# Minibinder design review: antibiotic biosynthesis monooxygenase

The target is an antibiotic biosynthesis monooxygenase from Pseudomonadota.

Target sequence: MLTLIAYLHAKPEKREALEQILRSLVEPTRLEPDCIDYHFHRSVDDPNLFMFYENWRSRESLDQHLAMPHLANFWEHRLDYLESDVDLQFFEMQSALPVSA

Starting binder sequence: GAIDFDREAREFLISLARNAKKNPSLTLETAAKIFFAWLLGMLKAQNPDLSPEEEAEYRRDPLSLYRYALGEEVAEVETGEELVARALRRVQ

Computed backbone of the complex, before any changes:
Amino acid sequence: MLTLIAYLHAKPEKREALEQILRSLVEPTRLEPDCIDYHFHRSVDDPNLFMFYENWRSRESLDQHLAMPHLANFWEHRLDYLESDVDLQFFEMQSALPVSA
Amino acid sequence: GAIDFDREAREFLISLARNAKKNPSLTLETAAKIFFAWLLGMLKAQNPDLSPEEEAEYRRDPLSLYRYALGEEVAEVETGEELVARALRRVQ
Repeated sequence: MLTLIAYLHAKPEKREALEQILRSLVEPTRLEPDCIDYHFHRSVDDPNLFMFYENWRSRESLDQHLAMPHLANFWEHRLDYLESDVDLQFFEMQSALPVSA
Repeated sequence: GAIDFDREAREFLISLARNAKKNPSLTLETAAKIFFAWLLGMLKAQNPDLSPEEEAEYRRDPLSLYRYALGEEVAEVETGEELVARALRRVQ
């Protein structure tokens, strides 16, 4: 399982448009067979900062996601909306998944 | 803003079909669901006043969303799976 944290810093004048685009990615992405978690966040302290918390079955699953059309269109034009390019951080979970009661 | 929907939807379906061809886990049923989820998201972005009732109707009958977004000339499709299957034949 691969964990991805993606930070997106909006240009202030593009923030509302960016938020709409990013929100629209959630449902199509959660439908991908190998998506485990896909959660869209807005910063509580910085209105121009957004974050995705993602878990994928494998690196191959994430590569397939990056090729999917719902993401590719945004990815091609992303710098029109961002102060700087997306900050991608990759992690491998070191703790076990919780056991539900 | 209907001018981009038709071209974007066609390009989306072709790209989606290519991904389904490469990934056996991405079934035609799931690919159709992904397409409709994307299309509804695009509609909501262009129409912020879309009511919860209208959204529920599109979720109940996704082909009505497709016909609304792309017009009557593409209305011969009976299922979302058929829509993706047509795109797959085009990508050989």

Nothing here is measured; the structures and the effects on binding are all computational predictions.

## Helix 1 and the adjoining loop

What N19K is predicted to do to binding is weaken it. Asn19, on the binder's first helix, hydrogen-bonds to the backbone of target Ala67 and rests against Met68. Lysine keeps both interactions and adds packing against target Ala67 and Pro69, so the contacts do not explain the loss. Asn19 stays.

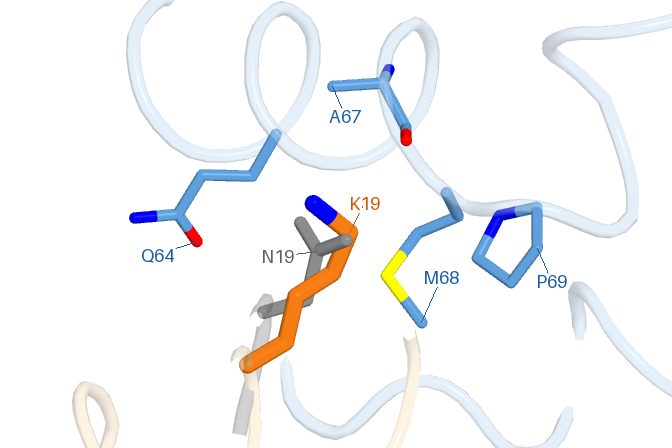
N19K near target Gln64, Ala67, Met68 and Pro69, with the old side chain gray, the new one orange and target residues blue. Here and below, any dashes link polar atoms that lie close in one sampled model; the discussion ignores those that don't recur across predictions.

The S25A+L26A variant is expected to leave this binder far less able to bind the target. In the binder's loop, Ser25 lies against target Pro33, and Leu26 spans target Pro33 and Met68. Neither alanine holds a lasting contact, and binder Asn19 and Asn23 lose their hydrogen bonds to target Ala67 and Gln64. Trimming the loop may unsettle its neighbours, and the pair is dropped.

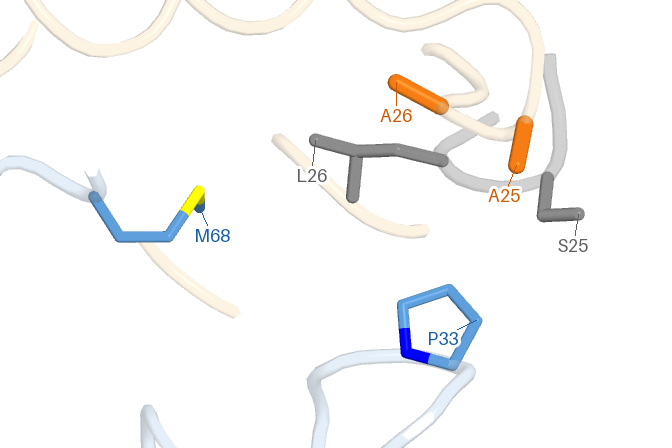
S25A+L26A beside target Pro33 and Met68.

## The face that meets target Glu27 to Pro33 and Met68 to His70

With F12Y+A37I, modelled binding to the target drops. On binder helix 1, Tyr12 keeps phenylalanine's packing against target Pro69 and His70 and adds a hydrogen bond to His70. On helix 2, Ile37 retains alanine's contacts with target Glu27 and Pro28 and reaches Leu31, which binder Lys33 no longer touches. The branched side chain may crowd this spot, but the two effects cannot be separated. The starting design stands.

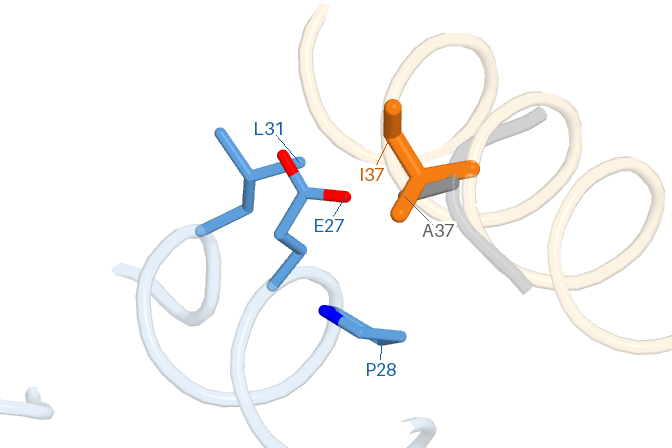
A37I with target Glu27, Pro28 and Leu31.

The bottom line on L26A is much poorer predicted binding. Alanine cannot cover the distance to target Pro33 and Met68 as the loop's leucine does, probably leaving a nonpolar patch exposed. Shortening Leu26 is therefore enough for a large loss even with binder Ser25 intact, and leucine is retained.

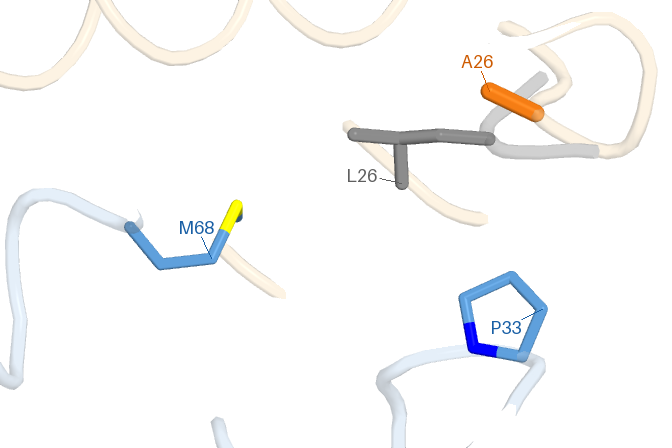
L26A opposite target Pro33 and Met68.

Under the I34M variant, interaction with the target is predicted to be disfavoured. Ile34 on binder helix 2 fits among target Pro28, Leu31, Glu32 and Met68, whereas methionine meets only Leu31. Binder Asn19 and Asn23 also lose their hydrogen bonds, and Leu26 parts from target Met68. The compact, branched isoleucine seems to seat this region better than a flexible chain does, and it stays.

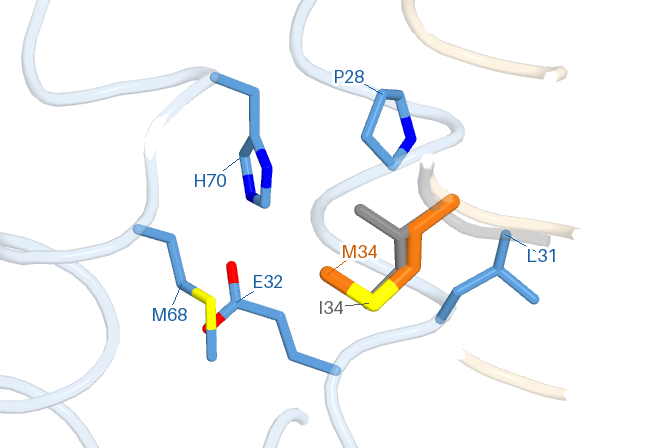
I34M among target Pro28, Leu31, Glu32, Met68 and His70.

What N19W+G41F does to computed binding is weaken it sharply. Trp19 on binder helix 1 trades asparagine's bond to the target Ala67 backbone for one to the Gln64 backbone, and spreads over Glu32, Ala67, Met68 and Pro69. On helix 2, where Gly41 only grazes target Ser24, phenylalanine covers Gln20, Arg23 and Ser24.

Meanwhile, binder Ser25, Leu26 and Ile34 lose contact with target Pro33, Met68 and Glu32, respectively. One or both rings appear to gain surface at the expense of the existing fit, and neither is kept.

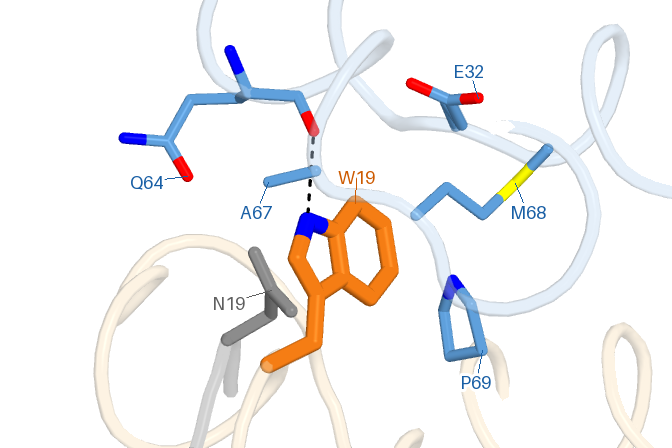
N19W with target Glu32, Gln64, Ala67, Met68 and Pro69.

The T30W variant is predicted to leave the binder much less able to bind. Thr30 on binder helix 2 just brushes target Leu31, while tryptophan lies across Leu31 and Pro33. The ring may be too large for the space, although the contacts alone do not account for so steep a fall. The starting sequence remains the best design so far.

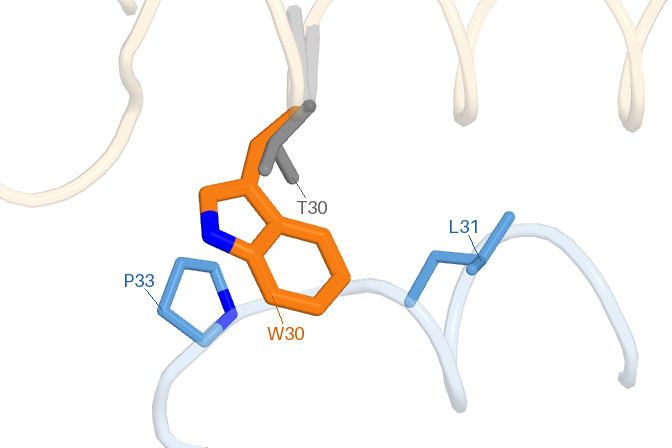
T30W next to target Leu31 and Pro33.

With F12Y+A20M, binding to the target rises in the prediction. Tyr12 again sits on target Pro69 and His70 as phenylalanine does, with a hydroxyl that allows a hydrogen bond to His70. Binder position 20, also on helix 1, has no lasting target contact as either alanine or methionine, while binder Trp38 gains one with target Pro28.

The hydrogen bond may help, and Met20 may act through the binder's own packing. Neither substitution is tested alone, and F12Y also belongs to the poorer pair with A37I, so the credit goes to the combination. It becomes the best design so far.

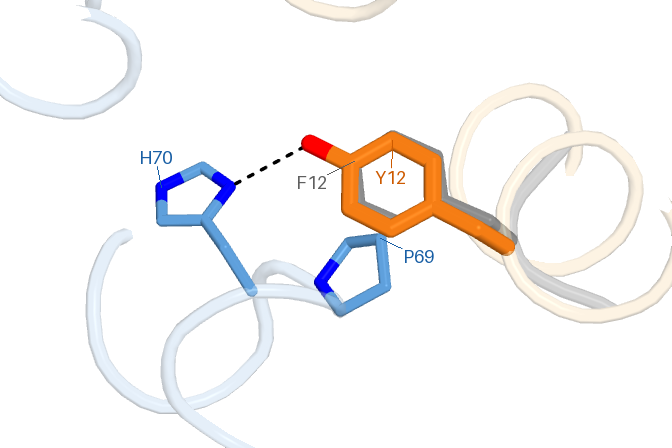
F12Y against target Pro69 and His70.

## Polar side chains around the interface

The bottom line on N23Q is that predicted binding is essentially unaffected. Asn23 in the binder's loop hydrogen-bonds to target Gln64, whereas the longer glutamine simply leans on it. Binder Trp38 also loses its contact with target Pro28. Neither interaction seems decisive here, and the substitution is not carried forward.

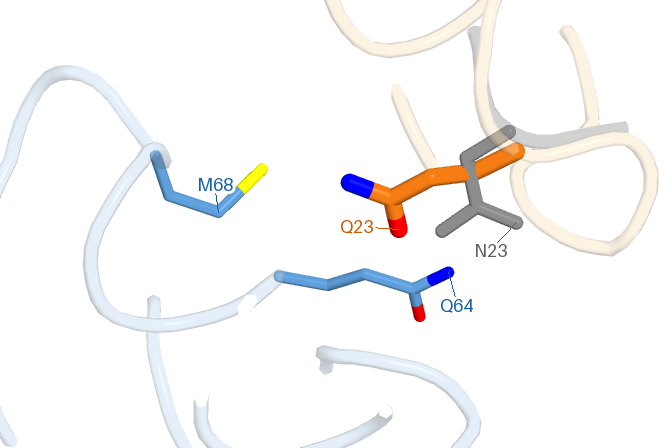
N23Q near target Gln64 and Met68.

Under the S15T variant, interaction with the target is expected to be about the same. Serine and threonine at this position on binder helix 1 both touch target Pro69. The extra methyl group apparently fits without finding a new partner, and Ser15 stays.

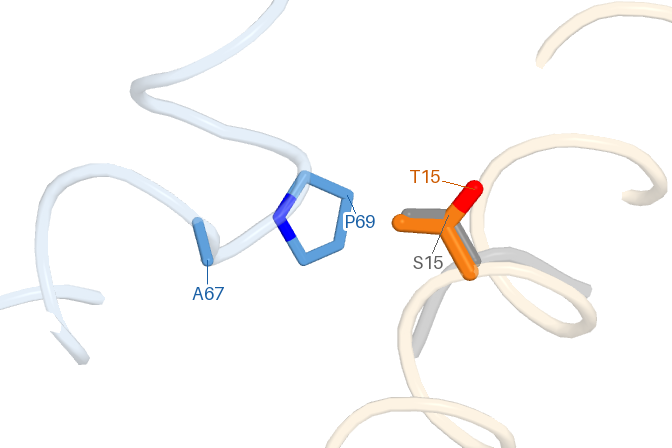
S15T beside target Ala67 and Pro69.

What R59S does to predicted binding is weaken it. Arg59 on binder helix 3 forms a salt bridge with target Glu27, while the short, neutral serine makes no sustained contact. Binder Lys33 also comes away from target Leu31. The loss suggests that arginine's reach and positive charge suit this acidic site, so Arg59 is kept.

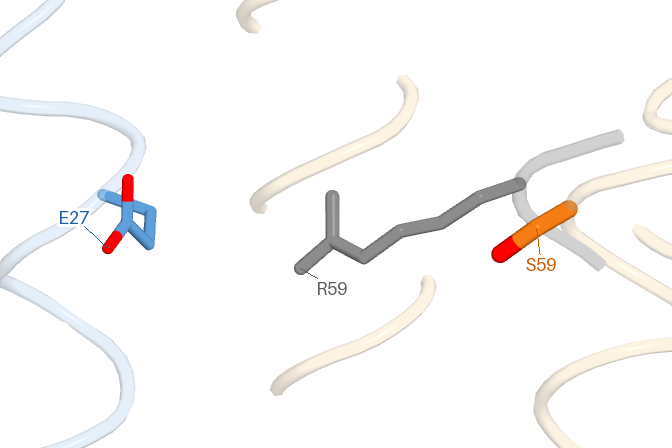
R59S opposite target Glu27.

## Along helix 2

The I34M+L39R variant is expected to leave the binder far less able to bind. In the best design so far, Ile34 touches target Leu31, Glu32 and Met68, and methionine again keeps only Leu31. Binder position 39 makes no steady contact with the target as leucine or arginine. A charge there could disturb the binder's fold, but its share of the loss is unknown, since I34M alone was tested on a different background. Both are dropped.

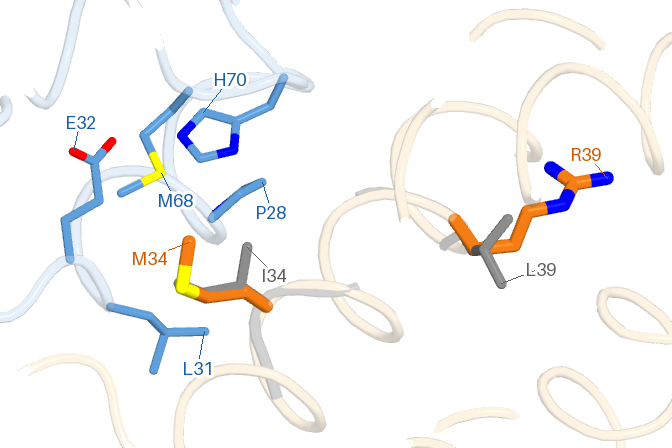
I34M+L39R with target Pro28, Leu31, Glu32, Met68 and His70.

With A45I, modelled binding rises. Ala45, farther along binder helix 2, scarcely reaches target Gln20, whereas isoleucine settles against both Gln20 and Ile21 on a target helix. The larger nonpolar side chain plausibly fills open space, and the gain comes even though binder Trp38 loses contact with target Pro28. A45I joins F12Y+A20M in the best design so far.

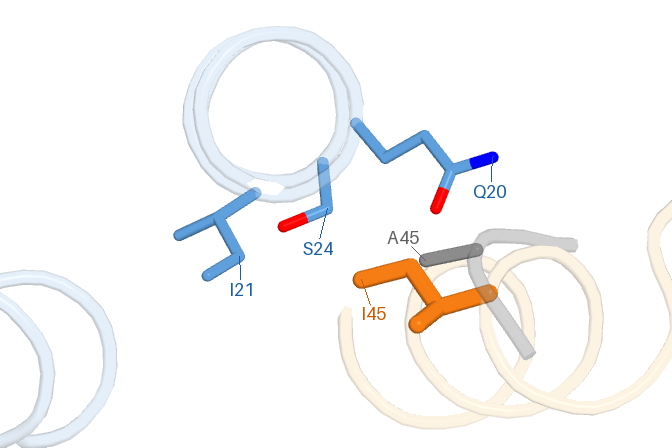
A45I alongside target Gln20, Ile21 and Ser24.

## Around target Gln64 and Met68

The bottom line on N23F+G41P is much poorer computed binding. In the binder's loop, Phe23 lies against target Gln64 and Ala67 but cannot make asparagine's hydrogen bond to Gln64. Binder Pro41 presses on target Ser24, which glycine only skims. Proline lacks the backbone hydrogen-bond donor that a helix relies on, so strain in helix 2 is a plausible cause, though the pair does not isolate it. Neither substitution is kept.

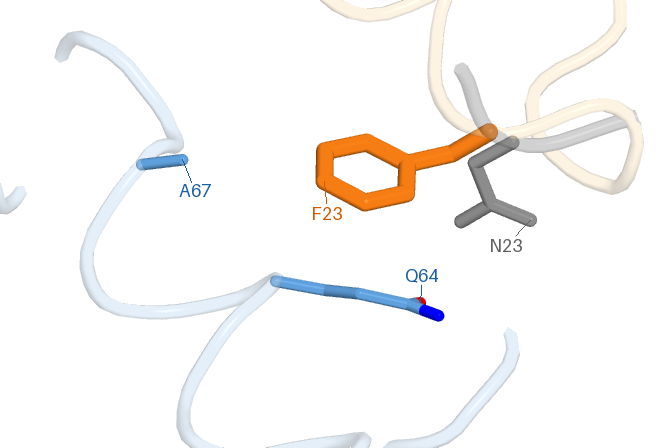
N23F near target Gln64 and Ala67.

Under the S15W variant, interaction with the target is predicted to be disfavoured. Where binder Ser15 touches only target Pro69, tryptophan covers Glu32, Met68 and Pro69 and hydrogen-bonds to the Gln64 backbone.

The contacts around it rearrange. Binder Tyr12 moves from target Pro69 to Met68 and loses its bond to His70, and binder Asn19 loses its bond to target Ala67. Binder Glu11 now meets target Pro69, and binder Asn23 bonds to target Asp34. The bulky ring seems to push the binder into a less suitable position, and serine is retained.

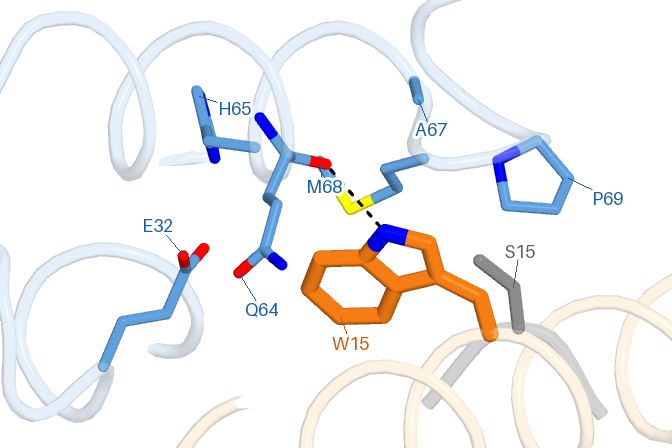
S15W, with the old binder laid onto the new pose, near target Glu32, Gln64, His65, Ala67, Met68 and Pro69.

What N19E does to predicted binding is leave it roughly as it is. Glutamate on binder helix 1 gives up asparagine's hydrogen bond to the target Ala67 backbone but rests against Ala67 and Met68. That bond therefore looks replaceable, and the poorer lysine variant shows that keeping it is no guarantee. With no clear gain, Asn19 stays.

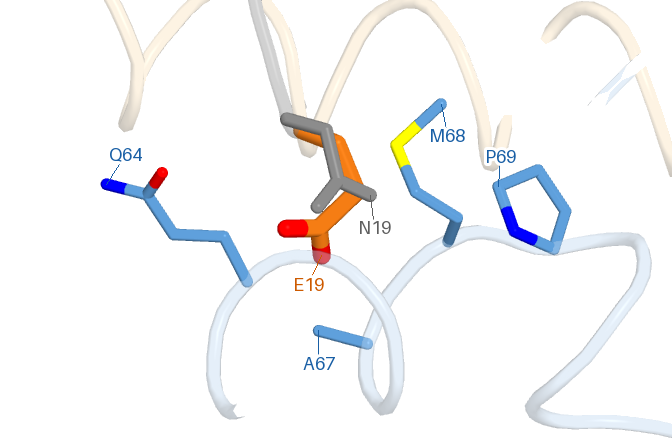
N19E with target Gln64, Ala67, Met68 and Pro69.

The I34L variant is predicted to leave the binder far less able to bind the target. Leucine on binder helix 2 keeps target Leu31 and picks up Pro28, but loses isoleucine's contacts with Glu32 and Met68. The two side chains are the same size and branch at different carbons, so shape probably matters more here than hydrophobicity alone. Methionine loses those same contacts, which supports this reading. Ile34 stays.

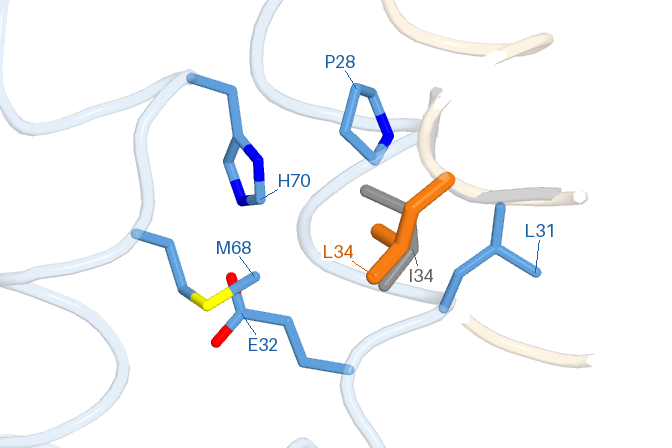
I34L among target Pro28, Leu31, Glu32, Met68 and His70.

## The whole interface

The best design overall carries F12Y+A20M+A45I. It is predicted to bind far better than the starting design, and its interface is modelled with confidence.

Final binder sequence: GAIDFDREAREYLISLARNMKKNPSLTLETAAKIFFAWLLGMLKIQNPDLSPEEEAEYRRDPLSLYRYALGEEVAEVETGEELVARALRRVQ

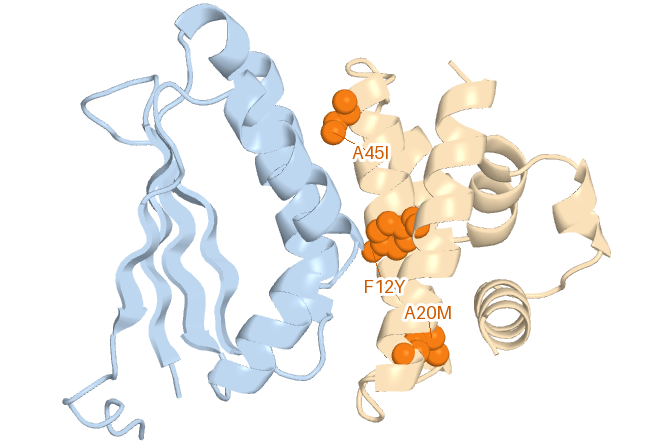
The final complex, with the target pale blue, the binder pale orange and the side chains that differ from the start as orange spheres.

The predictions favour a binder with closely fitted nonpolar side chains where target Leu31, Glu32, Pro33 and Met68 come together. That means leucine at binder position 26, where alanine is too short, and isoleucine at 34, where methionine and leucine both fare worse. Farther out, they favour arginine at 59 to pair with target Glu27, and isoleucine at 45 to cover target Gln20 and Ile21.

On binder helix 1, Tyr12 against target Pro69 and His70 is favoured in combination with Met20. Position 15 suits a small residue such as serine or threonine. There is also latitude for asparagine or glutamate at 19, and for asparagine or glutamine at loop position 23.

The predictions argue against tryptophan at binder positions 15 and 30 and against lysine at 19. Ile37, Trp19, Phe23, Arg39 and either phenylalanine or proline at 41 are suspect too, though each appears only in a pair. On this target, added contact is a poor guide by itself, and a larger side chain seems most promising where it fills open space and leaves the packing of binder Leu26 and Ile34 intact.